# Mutating an antibody Fv against a Streptomyces Mtc1 family protein

The Fv covered a surface of the Streptomyces Mtc1 family protein formed by two helices and a strand, where hydrophobic side chains lay among acidic ones. Every structure and outcome here was computed, and none was measured.

Target: MAWTWRFETADGSETTPAVTPEEFTTQGDAESWIGEYWKELLEGGTERVKLSDDSGTELYAMSLREALDA

Starting Fv: VH: QVQLVQSGAEVKKPGSSVKVSCKASGGSSGLYVISWVRQAPGQGLEYLGWIIEAFDLTKYNEKFKGRVTITADKSTSTAYMELSSLRSEDTAVYYCARRGLFYSETEDYGEYWGQGTMVTVSS VL: DVVMTQSPLSLPVTLGQPASISCRSSQSLRSDFYGFPFYWFQQRPGQSPRRLIYKMSNRDSGVPDRFSGSGSGTDFTLKISRVEAEDVGVYYCMQSKYMPGTFGQGTKLEIK

Predicted structure:
Amino acid sequence: MAWTWRFETADGSETTPAVTPEEFTTQGDAESWIGEYWKELLEGGTERVKLSDDSGTELYAMSLREALDA
Amino acid sequence: QVQLVQSGAEVKKPGSSVKVSCKASGGSSGLYVISWVRQAPGQGLEYLGWIIEAFDLTKYNEKFKGRVTITADKSTSTAYMELSSLRSEDTAVYYCARRGLFYSETEDYGEYWGQGTMVTVSS
Amino acid sequence: DVVMTQSPLSLPVTLGQPASISCRSSQSLRSDFYGFPFYWFQQRPGQSPRRLIYKMSNRDSGVPDRFSGSGSGTDFTLKISRVEAEDVGVYYCMQSKYMPGTFGQGTKLEIK
């Protein structure tokens, strides 16, 4: 019933994020949260994040490292 | 699906500034890179810089040191590039391009280019 | 700045024949964390550039499978297996590992 992030290392293994997220009621709020904390997450060992919608379906993945290299 | 529409051609005098707009239609997420690239007549492509509005992150080609400013307005889905202290060698077609920061089996992961904006700098 | 050197700069090709364009970077583009930030673009006459290949070998949506990209650290290749009339234009390689992103000089493909 909520938008959620999964946090991964570069090889796709799940990792514990440096910042613990809330559950989000909208996609926009989830994306804004990543925009606020992406640097701390990356410094804390998170390389990739995956967004699941409010039905639990994975919507997309994003590389935090690639955003820096863009 | 996504279209980028740029503002119209401009004729400018040396020393002035130009601000080119790039409006996206059809996009909704804020996780995009908007890049600006120029092409002088008969020449190749040159990167000016880019913005990720969602990360409050902007980077510039150092060649343009202090002359280029890239901004975005999320409420209107519009990005802007302003080039100041114009010189005759700044005459070029200026393009915006947008690409997603994400990967998806179910969403279009593409790059879209605006139609270009001719900026002519002459005395 | 990373220098991207394309070869050839002019490529006349017979319709239906293969074509190959090379690009060499002055520094390795291998990323330990995320593949290759290396791209191929097509610019048809009078049009905006269009990305064909991203991350060295992935075709963008809508790009025909006759286009393929390959390479290693500093040496990259775009191949067109059978050239068609709509392939006429200028092709640019591009790297985004190092700021600023830089393009090759372009390769003009034309039907002879």

Binder residues carry HC (heavy chain) or LC (light chain), and unprefixed residues are the target's. Numbering is sequential along each chain.

## HC G30K, LC R30L and LC Y98H

HC Gly30 in CDR-H1 grazed Glu31, while neither LC residue had a lasting contact. The model expected binding to rise sharply, and this mutant became the running best. HC Lys30 hydrogen-bonded to Ser32 and the Gly28 backbone, and its own backbone bonded to Glu31. Elsewhere, LC Tyr34 gained a hydrogen bond to Asp69. Lysine plausibly suited this acidic helix, although its effect was not isolated.

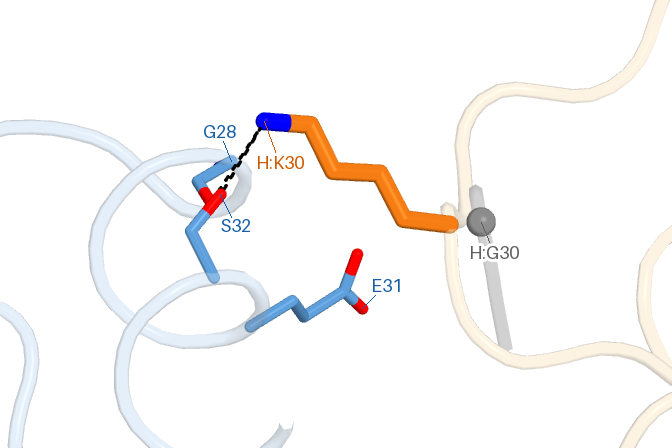
HC G30K beside Gly28, Glu31 and Ser32, with the old residue gray, the new orange and the target blue. These views use one predicted model apiece and draw its polar contacts as dashes; the discussion ignores those that don't recur across predictions.

## HC W50A and HC A54P

In CDR-H2, HC Trp50 lay against Ala70 and bonded to its backbone, while HC Ala54 skimmed Gly35. The prediction was essentially unaltered binding. HC Ala50 lost contact, but HC Ile52 and HC Phe55 reached Leu68, perhaps compensating. Neither mutation was kept.

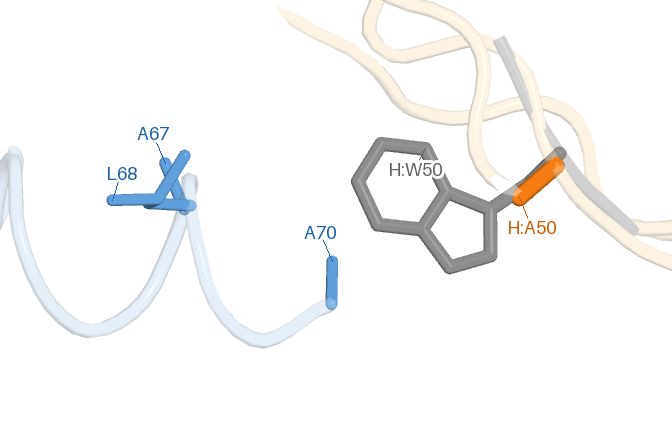
HC W50A with Ala67, Leu68 and Ala70.

## HC L101K and LC Y34R

HC Leu101 in CDR-H3 rested on Met62 and Ala67, and LC Tyr34 in CDR-L1 met Glu66 and Asp69. This pair was predicted to leave the Fv binding far less tightly. No reliable pose emerged, but burying a lysine against hydrophobic residues may have been costly.

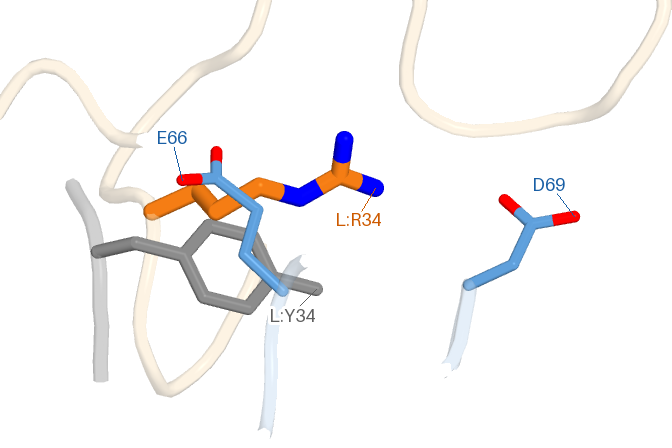
LC Y34R with Glu66 and Asp69.

## HC K30G, HC A54S and HC S104R

HC Lys30 engaged Gly28, Glu31 and Ser32, whereas HC Ala54 only brushed Gly35, and HC Ser104 brushed Leu59 and Tyr60. In predicted binding, this mutant was far inferior to the running best. Its placement was uncertain, though removing the lysine's hydrogen bonds likely contributed.

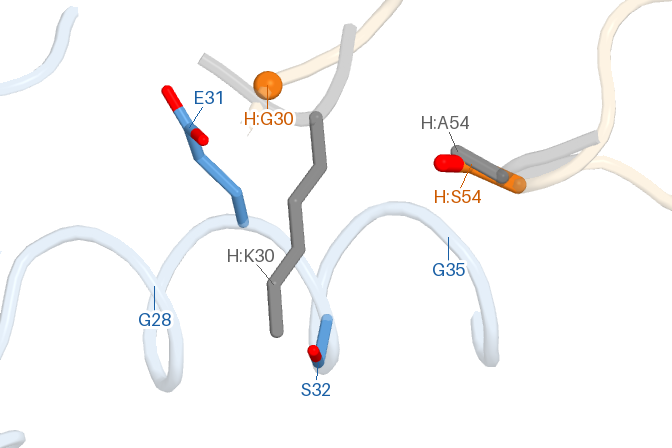
HC K30G and HC A54S overlaid on the earlier pose, with Gly28, Glu31, Ser32 and Gly35.

## HC V33A, HC F102L and LC Y34G

HC Val33 grazed Ala70, HC Phe102 covered Tyr60 and Met62, and LC Tyr34 contacted Glu66 and Asp69. Binding was expected to fall steeply. With three side chains shrunk together and no dependable pose, the cause stayed unresolved.

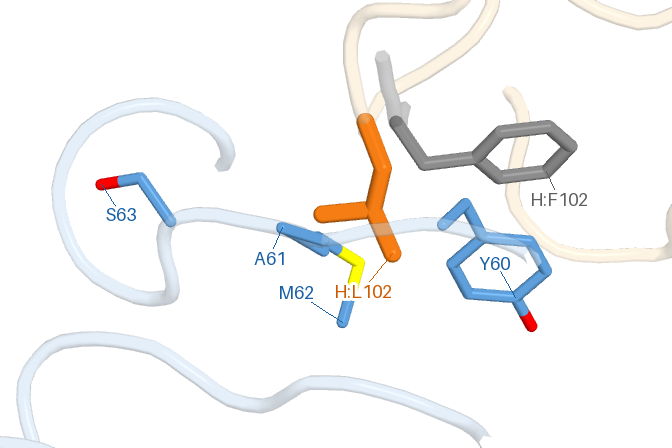
HC F102L overlaid on the earlier pose, with Tyr60 through Ser63.

## HC S29N and HC K59R

HC Ser29 hydrogen-bonded to Glu31, and HC Lys59 scarcely reached Leu68. The model returned severely impaired binding. It could not place the Fv confidently, so no contacts explained why such conservative changes hurt.

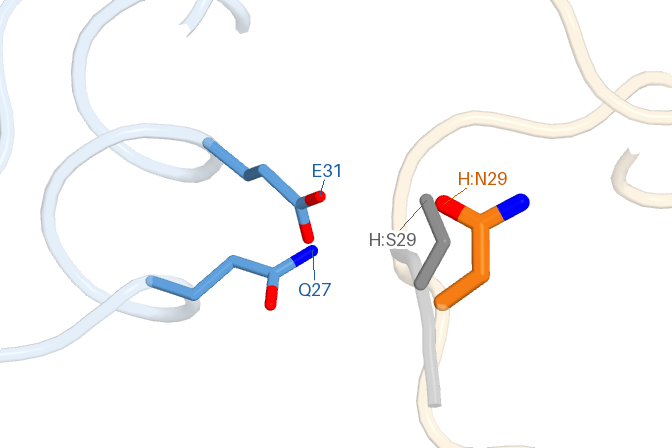
HC S29N with Gln27 and Glu31.

## HC S104R

HC Ser104 in CDR-H3 lightly touched Leu59 and Tyr60. Arginine left modelled binding about as tight, and was not retained. It lay against Tyr60 and Ala61, but HC Trp50 lost its bond to Ala70, possibly an even trade. This suggested that HC S104R alone had not caused the earlier triple mutant's drop.

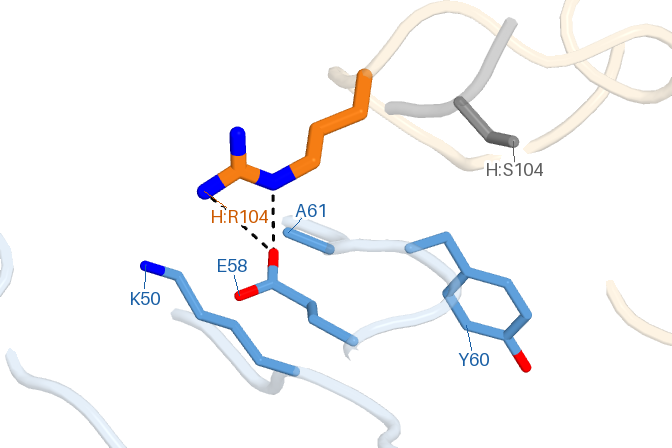
HC S104R with Lys50, Glu58, Tyr60 and Ala61, the old binder overlaid on the new pose.

## LC F33Y

LC Phe33 in CDR-L1 sat against Ala10 and Arg65. In modelled binding, the mutant surpassed the running best and replaced it. Tyrosine kept those contacts and added Glu47, so the hydroxyl may have suited this polar rim while the ring preserved packing.

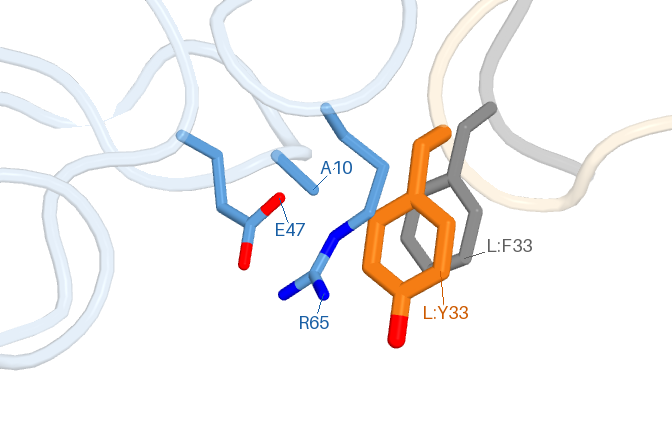
LC F33Y with Ala10, Glu47 and Arg65.

## HC S29G and HC R99Y

HC Ser29 bonded to Glu31, while HC Arg99 skimmed Ala70. The model expected a large fall in binding. Glycine lost the bond, HC Tyr99 found no stable partner, and LC Tyr33 left Glu47. The serine's bond had also vanished harmlessly in the mutant containing HC W50A, so its loss seemed an incomplete explanation.

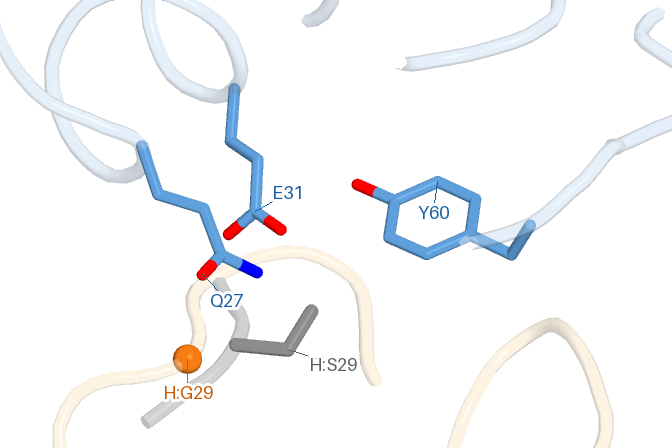
HC S29G with Gln27, Glu31 and Tyr60.

## HC I52L, HC F55I and HC Y103F

HC Ile52 touched Ala67, HC Phe55 nestled among Ile34, Gly35, Trp38, Met62 and Ala67, and HC Tyr103 paired backbone to backbone with Ala61. Computed binding was greatly impaired. No trustworthy pose resulted, but isoleucine may have fitted the phenylalanine's hydrophobic site poorly.

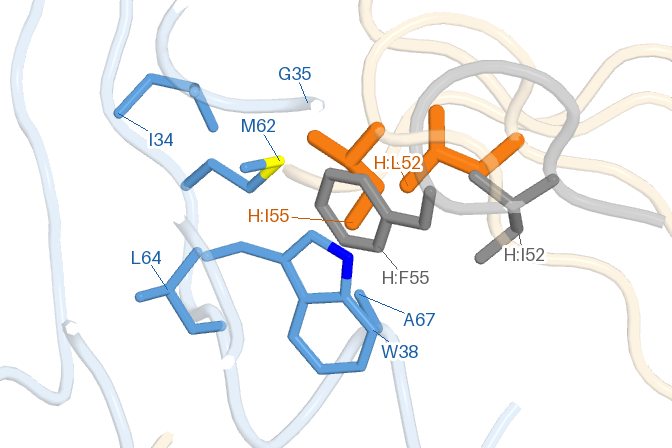
HC F55I and HC I52L with Ile34, Gly35, Trp38, Met62, Leu64 and Ala67.

## HC F55W, HC K59L and LC S96K

HC Phe55 occupied that same site, HC Lys59 now bonded to the Leu68 backbone, and LC Ser96 grazed Asp69 and Ala70. These mutations were expected to leave binding much weaker. The pose was unresolved, leaving crowding by tryptophan and loss of the lysine's bond as possible causes.

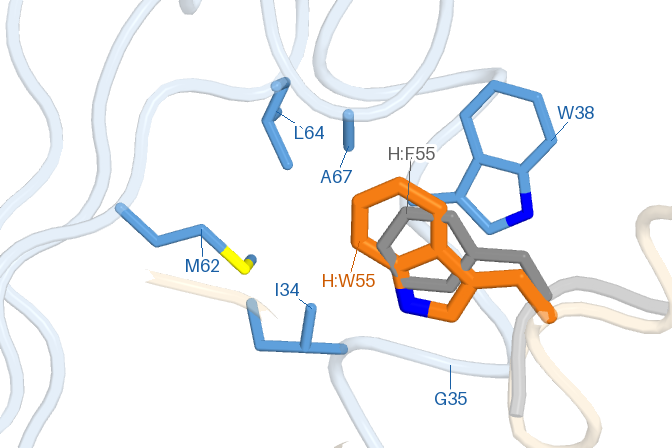
HC F55W overlaid on the earlier pose, with Ile34, Gly35, Trp38, Met62, Leu64 and Ala67.

## HC S29G, HC K30E and LC Y34H

HC Ser29 and HC Lys30 held the helix around Glu31, while LC Tyr34 met Arg65, Glu66 and Asp69. Predicted binding was far inferior to that of the running best. No convincing complex formed, and repulsion between the new glutamate and Glu31 was one candidate reason.

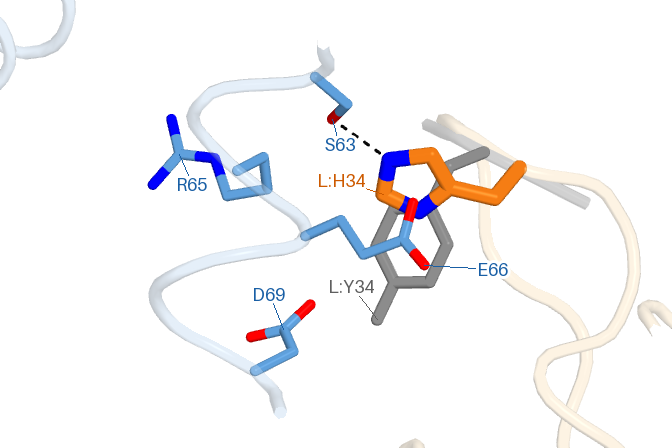
LC Y34H with Ser63, Arg65, Glu66 and Asp69.

## HC K30D, HC Y103W and LC S96I

HC Lys30 contacted Gly28, Glu31 and Ser32, HC Tyr103 paired with Ala61, and LC Ser96 brushed Asp69 and Ala70. The model expected binding to fall. Aspartate kept only the backbone bond to Glu31, tryptophan traded the Ala61 pairing for contact with Met62 and Ser63, and isoleucine made no lasting contact. Either loss of hydrogen bonding could have mattered.

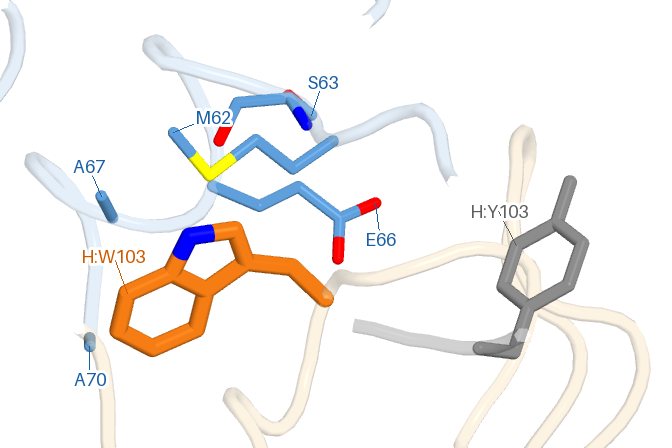
HC Y103W with Met62, Ser63, Glu66, Ala67 and Ala70, the old binder overlaid on the new pose.

## LC K55R

LC Lys55 in CDR-L2 formed a salt bridge with Glu66. Computed binding came out about unchanged, so lysine stayed. Arginine preserved the bridge, suggesting that either positive side chain served.

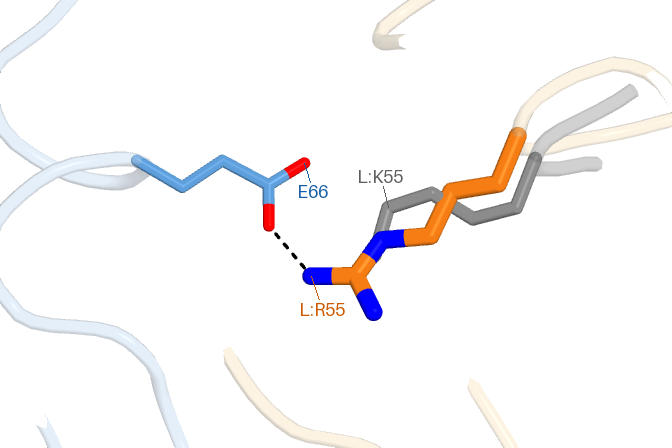
LC K55R with Glu66.

## HC S104R, LC Y34F and LC S96T

HC Ser104 now bonded to the Leu59 backbone, LC Tyr34 bonded to Asp69, and LC Ser96 skimmed Asp69 and Ala70. The mutant was predicted to bind less tightly than the running best. Arginine rested on Leu59, phenylalanine shifted to Arg48 and Ser63, and threonine met Ala70. This packing apparently did not repay the lost hydrogen bonds.

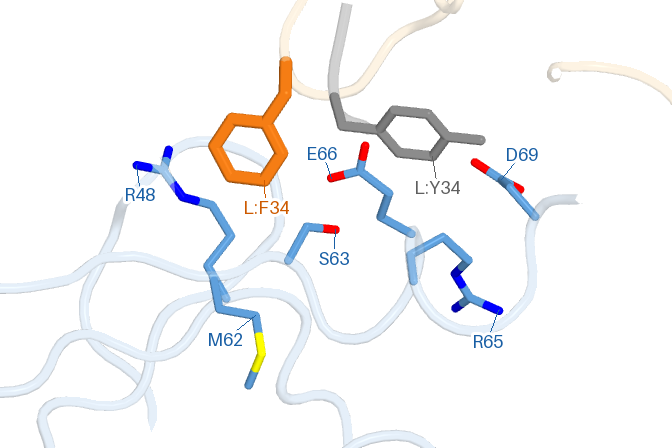
LC Y34F with Arg48, Met62, Ser63, Arg65, Glu66 and Asp69.

## HC F102G and LC G101K

HC Phe102 lay along Tyr60, Ala61 and Met62, while LC Gly101 in CDR-L3 had no stable contact. In predicted binding, this mutant was superior to the running best and was carried forward. LC Lys101 bonded to the Ala70 backbone, HC Val33 closed onto Ala70, and HC Trp50 reached Leu68. This grip on the target's C-terminal end may have outweighed the faint strand contact of HC Gly102 and the departure of LC Tyr33 from Glu47, but neither mutation was tested alone.

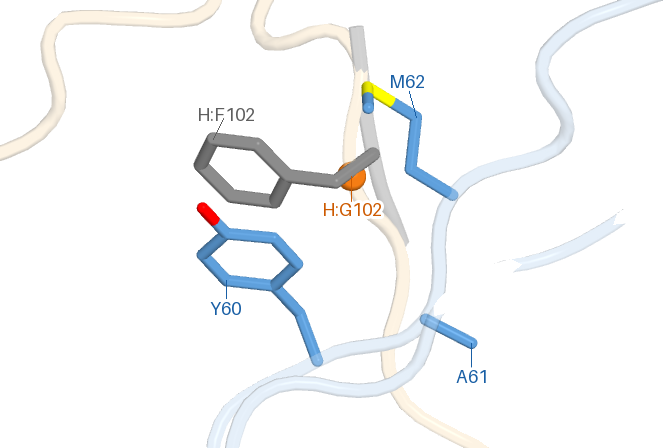
HC F102G with Tyr60, Ala61 and Met62.

## The resulting design and the target's preferences

The overall best carried HC G30K and F102G with LC R30L, F33Y, Y98H and G101K. It was predicted to bind far better than the start, with moderate confidence in its interface.

Final Fv: VH: QVQLVQSGAEVKKPGSSVKVSCKASGGSSKLYVISWVRQAPGQGLEYLGWIIEAFDLTKYNEKFKGRVTITADKSTSTAYMELSSLRSEDTAVYYCARRGLGYSETEDYGEYWGQGTMVTVSS VL: DVVMTQSPLSLPVTLGQPASISCRSSQSLLSDYYGFPFYWFQQRPGQSPRRLIYKMSNRDSGVPDRFSGSGSGTDFTLKISRVEAEDVGVYYCMQSKHMPKTFGQGTKLEIK

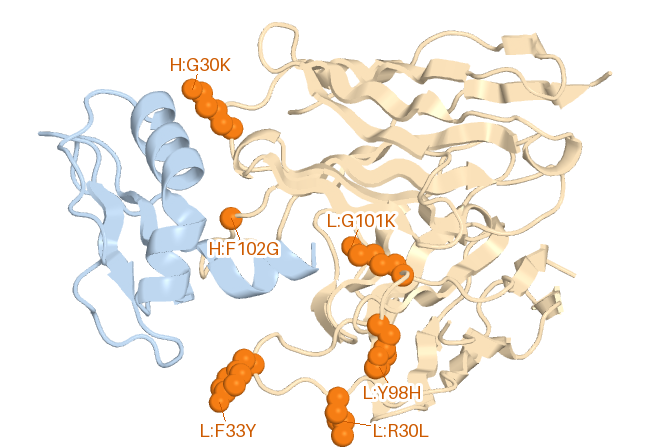
The final complex, with the target pale blue, the binder pale orange and mutated side chains as orange spheres.

The predictions favored a hydrophobic center, with HC Leu31, HC Phe55, HC Leu57 and HC Leu101 covering the patch around Trp38 and Met62, and the HC Tyr103 backbone pairing with Ala61. Around it they favored small, polar HC Ser29 and positive HC Lys30 near Glu31, tyrosines at LC 33 and 34, and either lysine or arginine at LC 55 facing Glu66. LC Lys101 beside Ala70 was favored together with HC Gly102.

They disfavored acidic residues at HC 30, a charge at HC 101, and replacements of HC Ser29, HC Phe55 or LC Tyr34. Each of those warnings came from combined mutations, so the blame on any single position remained tentative.